Fitting a nanobody to a RelE/StbE family toxin

The site on this target, a bacterial mRNA interferase toxin of the RelE/StbE family, mixes oily side chains with charged and polar ones across helices, strands and a loop. A binder has to cover the oily surface without stranding a polar group away from water or a partner. The binder here is a nanobody that reaches the site mainly through its CDR3 loop. All structures, and all judgments of stronger, weaker or unchanged binding, come from computation rather than measurement.

Target sequence: MKIISIKISSHYAKTFDCLPQRAQRKAIEKIKVFQENPFDLSLRTHPLSGKEYKTWAFWIDFRYRIKFFFLSEREVLFLEAGTHSIYK

Starting nanobody: QVQLVESGGGLVQAGGSLRLSCAASERPISDYTMGWFRQAPGKEREFVAAISRSGGSTDYADSVKGRFTISRDNNKNTISLQMNSLKPEDTAVYYCAASSLIVLASREKFYDHWGQGTQVTVSS

Residues are numbered sequentially along each chain, with no antibody numbering scheme. Every replacement is in the binder. Each variant is built on and compared with the parent, the best design so far, and takes over only if it is predicted to be better.

I'm tempted to drop S100Y+I102F, in CDR3, from the panel. Would that mean missing a better binder?

Result: No, predicted binding declines. In the parent, S100 and I102 both hydrogen-bond through their backbones to target Q35, and I102 lies along target I3, I4, S5, I6 and Q35. The variant has no reliable pose. Aromatic rings may crowd this stretch, but neither replacement can be blamed individually.

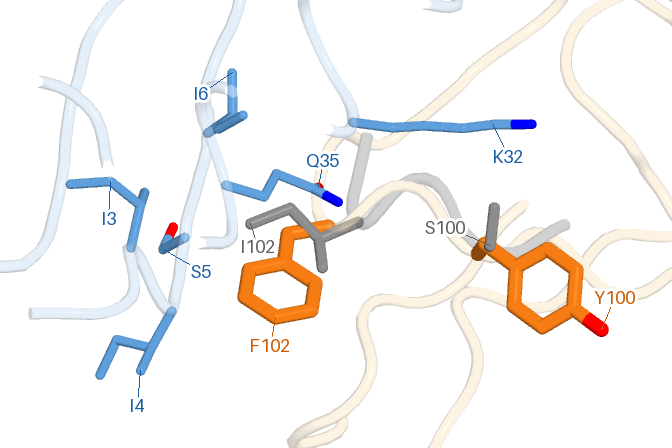
S100Y+I102F near target I3 to I6, K32 and Q35, with old side chains gray, new ones orange and target residues blue. These views use one predicted model apiece and draw its polar contacts as dashes; the text goes by what most predictions agree on, which may be fewer bonds.

I'm planning to introduce L101H+V103N in the same loop. What happens to binding?

Result: It is predicted to decrease. L101 rests against target I31 and K32 on a helix, and V103 against target I6 on a strand. The variant cannot be placed with confidence. Burying polar groups against these largely hydrocarbon surfaces is a plausible cost, although the replacements are not separated.

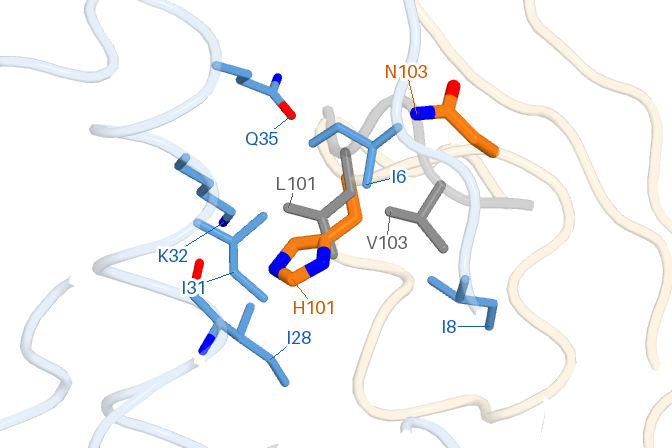
L101H+V103N laid onto the parent's pose, near target I6, I8, I28, I31, K32 and Q35.

Would you expect L101G to help this binder engage the target?

Result: No, it is predicted to hinder engagement. Glycine removes the side chain that covers target I31 and K32, and no dependable pose remains. Lost packing and a floppier loop could both contribute.

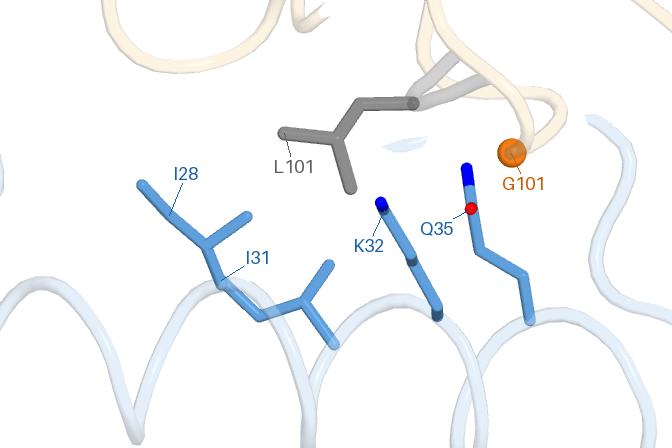
L101G with target I28, I31, K32 and Q35.

Does the D112T variant still hold onto the target as well as the parent?

Result: No, it is modelled as holding on less well. D112, late in CDR3, forms a salt bridge with target K32. Threonine is polar but uncharged, and the variant's placement is uncertain, which suggests that the charge pair matters.

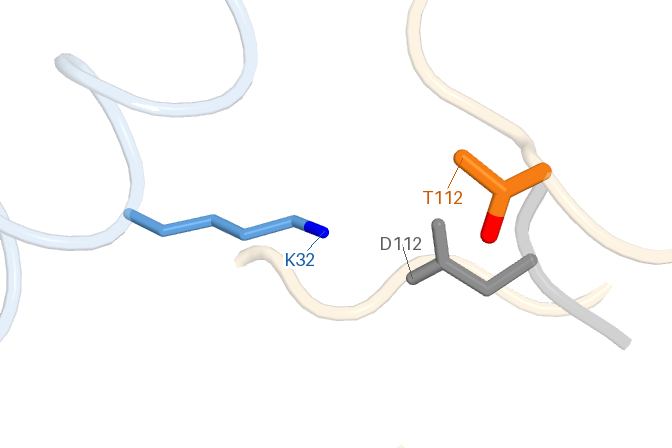
D112T beside target K32.

How would you describe the impact of R53K+F110P on binding?

Result: Negative, by prediction. R53 in CDR2 only grazes target Q35, whereas F110 in CDR3 sits against target F16 and I28. No trustworthy pose emerges. Proline, which removes the aromatic ring and constrains the backbone, is the likelier culprit, but it is not tested alone.

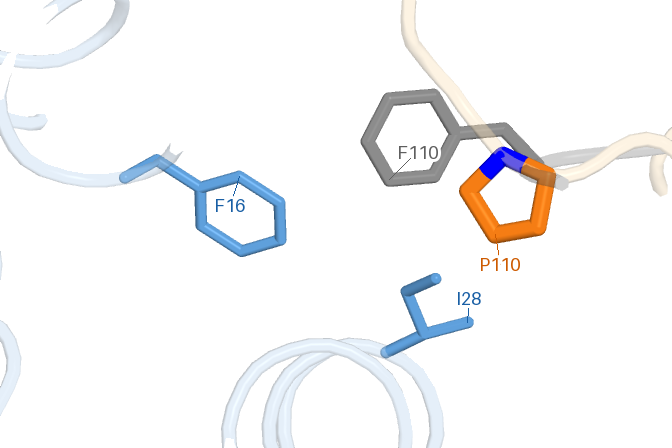
F110P laid onto the parent's pose, near target F16 and I28.

Is my colleague correct that the V103I variant binds more poorly than the parent?

Result: No, it is predicted to bind more strongly, and it becomes the parent. Valine touches target I6, while isoleucine keeps that contact and reaches target I31. Binder L101 also picks up target I28. The extra carbon seems to fill space between strand and helix while preserving valine's branched shape.

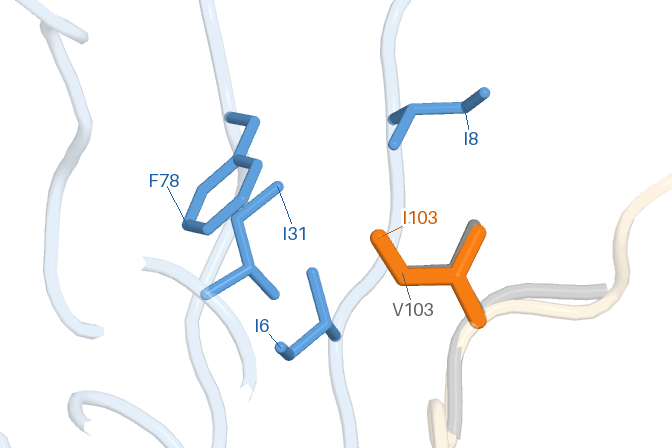
V103I among target I6, I8, I31 and F78.

Suppose I leave L101V out of the panel. Would I miss a better binder?

Result: No, predicted binding is about the same, so L101 stays. Leucine covers target I28, I31 and K32, and the shorter valine retains only K32. Meanwhile binder I103 gains target I8 and F78, which may offset the loss.

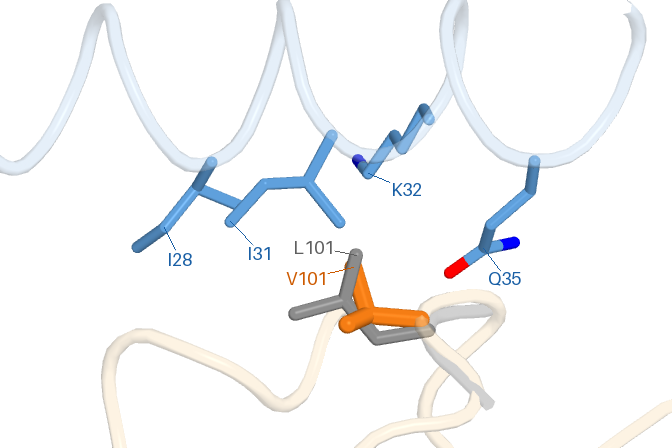
L101V with target I28, I31, K32 and Q35.

What happens to binding if I introduce D112W?

Result: Predicted binding falls sharply. Tryptophan cannot form the salt bridge to target K32, and the model finds no convincing pose. As with threonine, the charge is gone, and the bulky ring may add a problem of fit.

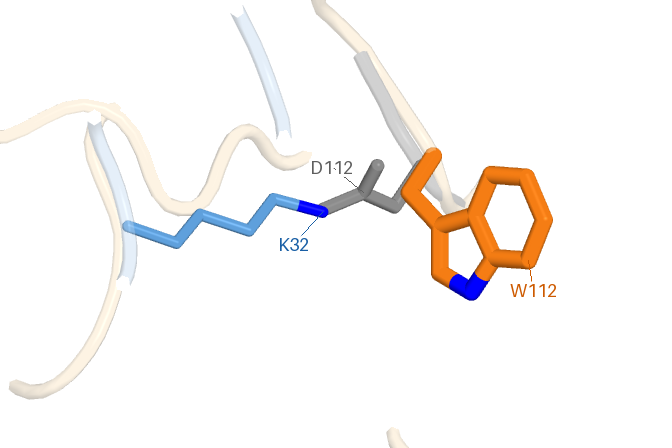
D112W laid onto the parent's pose, beside target K32.

Should R107L help the binder engage the target?

Result: No, engagement is expected to suffer. R107 in CDR3 pairs with D17 on a target helix. Leucine offers that carboxylate no partner, and the binding arrangement becomes uncertain. This salt bridge also appears to be useful.

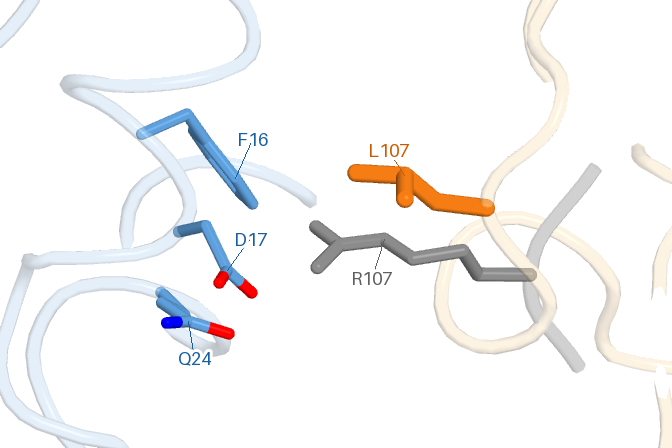
R107L near target F16, D17 and Q24.

Does the I102V+A105S variant, altered within CDR3, hold on as well as the parent?

Result: Yes, and it is predicted to hold even better, so both replacements are carried forward. V102 gives up target I3 but keeps target I4, S5, I6 and Q35, including the backbone hydrogen bond to Q35. Neither alanine nor serine at 105 has a lasting target contact, and binder L101 loses target I28. These contacts do not explain the gain, and neither replacement can claim it alone.

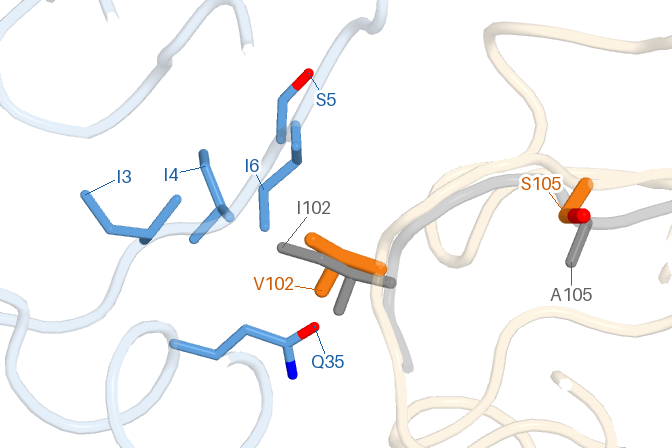
I102V+A105S with target I3 to I6 and Q35.

What impact would you assign to V102L?

Result: A negligible one, by prediction, and V102 stays. Leucine keeps valine's contacts and regains target I3. Binder L101 recovers target I28, and binder I103 adds target I8 and F78. Touching more residues evidently need not improve a design.

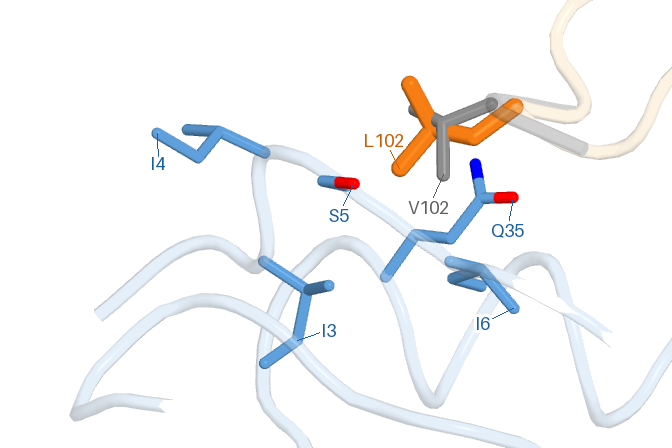
V102L with target I3 to I6 and Q35.

My colleague thinks the S57R variant binds more poorly than the parent. Is that true?

Result: No, computed binding is comparable, and the parent stands. S57 in CDR2 makes no persistent contact with the target, and arginine merely brushes target I6. The position seems too peripheral for this replacement to matter.

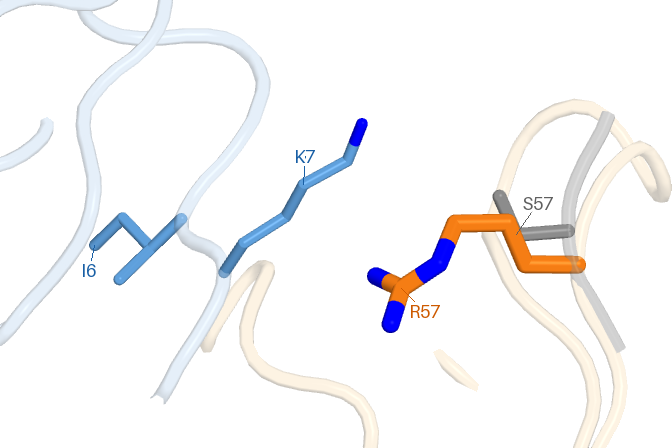
S57R near target I6 and K7.

I'm inclined to drop L101F+I103V. Would a better binder go with it?

Result: No, predicted binding declines steeply. The parent's L101 covers target I31 and K32, and its I103 spans target I6 and I31. The variant has no credible pose. It undoes the helpful V103I and puts a rigid ring against the helix, and this comparison cannot divide the cost between them.

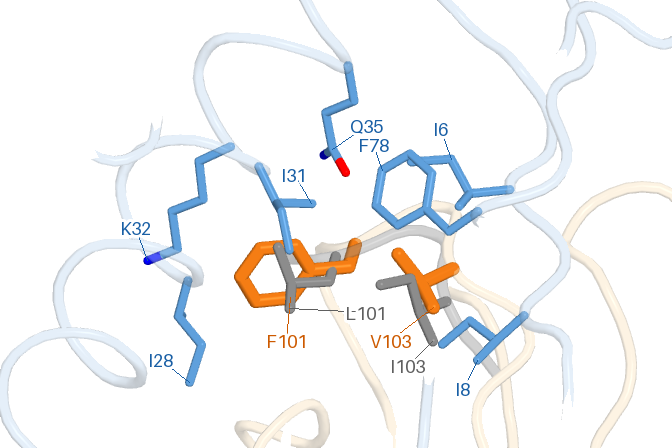
L101F+I103V among target I6, I8, I28, I31, K32, Q35 and F78.

I'm planning to try L101Y+I103K. How does binding respond?

Result: It is predicted to drop by a large margin. The parent's contacts with target I6, I31 and K32 give way to an unresolved pose. Lysine would bring a charge among isoleucines, and tyrosine a broad ring where leucine fits. Either could be responsible.

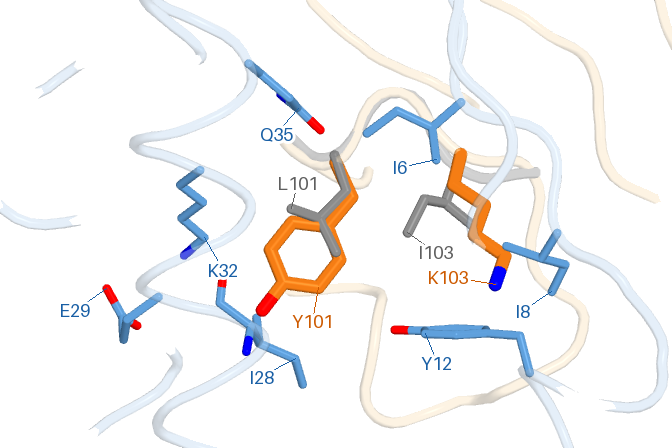
L101Y+I103K laid onto the parent's pose, near target I6, I8, Y12, I28, K32 and Q35.

Would you expect K109L, in CDR3, to help engagement?

Result: Yes, it is predicted to help, and it joins the parent. Lysine hydrogen-bonds to target Q21 and Q24 and leans on target I28. Leucine gives up those bonds and nestles against target F16, Q24 and I28. Binder L101 also regains target I28, and binder I103 reaches target F78. Burying hydrocarbon here is probably worth more than hydrogen bonds that water can readily supply.

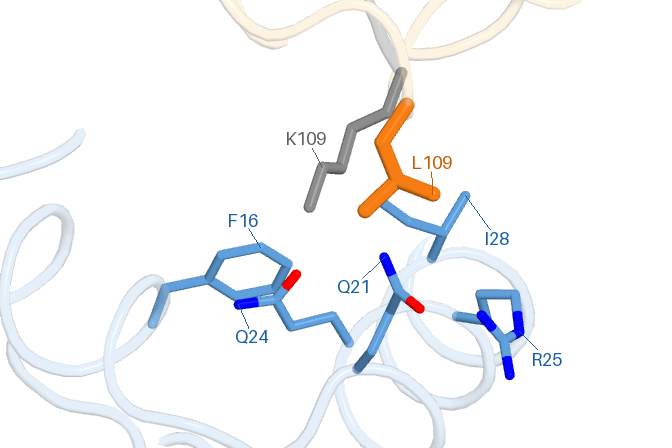
K109L with target F16, Q21, Q24, R25 and I28.

With L101F alone, does the binder hold on as well as before?

Result: No, its modelled hold is far weaker. Phenylalanine touches the same target residues as leucine, I28, I31 and K32, but its neighbours change. Binder F110 trades target F16 for I31, I103 loses target F78, and L109 loses target Q24. The ring seems to disturb the packing of the loop, which may also account for some of the losses with L101F+I103V and L101Y+I103K.

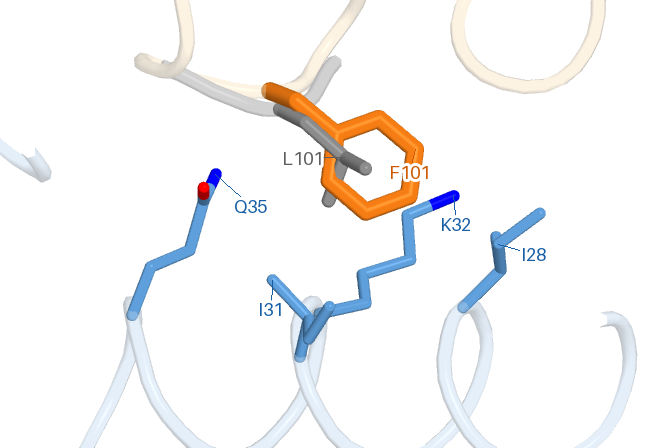
L101F with target I28, I31, K32 and Q35.

How would you describe the impact of V102R?

Result: Negligible, in the prediction, so valine is retained. R102 keeps the packing against target I4 and Q35 and the backbone bond to Q35, but no longer packs against target S5 and I6. It adds hydrogen bonds to the backbones of target I3 and Q35, a backbone-to-backbone bond with target I6, and a salt bridge to target E36. Binder R53 also bonds to the backbone of target I4. The new polar interactions may just repay the lost packing and the cost of removing water from arginine.

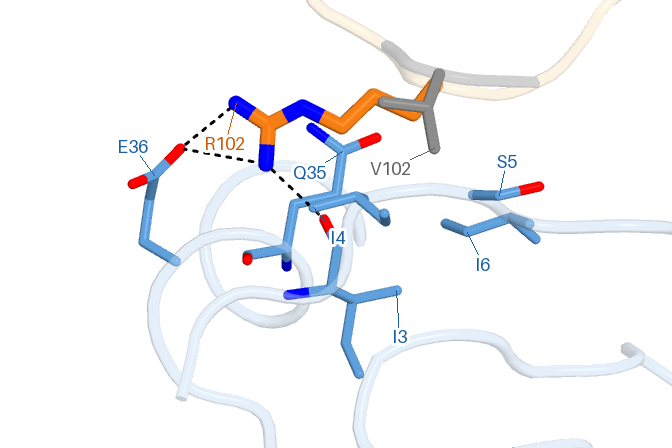
V102R with target I3 to I6, Q35 and E36.

The best design carries I102V+V103I+A105S+K109L. It is predicted to bind far better than the starting nanobody, with a moderately confident modelled interface.

Final sequence: QVQLVESGGGLVQAGGSLRLSCAASERPISDYTMGWFRQAPGKEREFVAAISRSGGSTDYADSVKGRFTISRDNNKNTISLQMNSLKPEDTAVYYCAASSLVILSSRELFYDHWGQGTQVTVSS

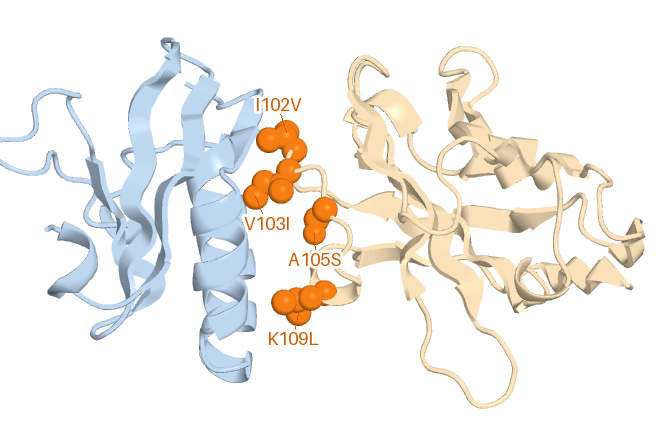
The final complex, with the target pale blue, the binder pale orange and side chains that differ from the start as orange spheres.

For this target, the predictions favor a CDR3 with an aliphatic core and well-placed charges beside it. The core has isoleucine at 103 against target I6, I31 and F78, leucine or valine at 101 against the helix bearing target K32, and leucine at 109 beside F110, both covering target F16 and I28. The favored charges are R107, which pairs with target D17 and also hydrogen-bonds to target Q24 in the final design, and D112, which pairs with target K32. The backbones at 100 and 102 bond to target Q35, and position 102 accepts valine, leucine or arginine about equally.

The predictions argue against glycine or phenylalanine at 101 and against giving up either salt bridge. Polar residues at 103, histidine or tyrosine at 101, rings at 100 and 102, and proline at 110 also look unfavorable, though each appears only alongside another replacement.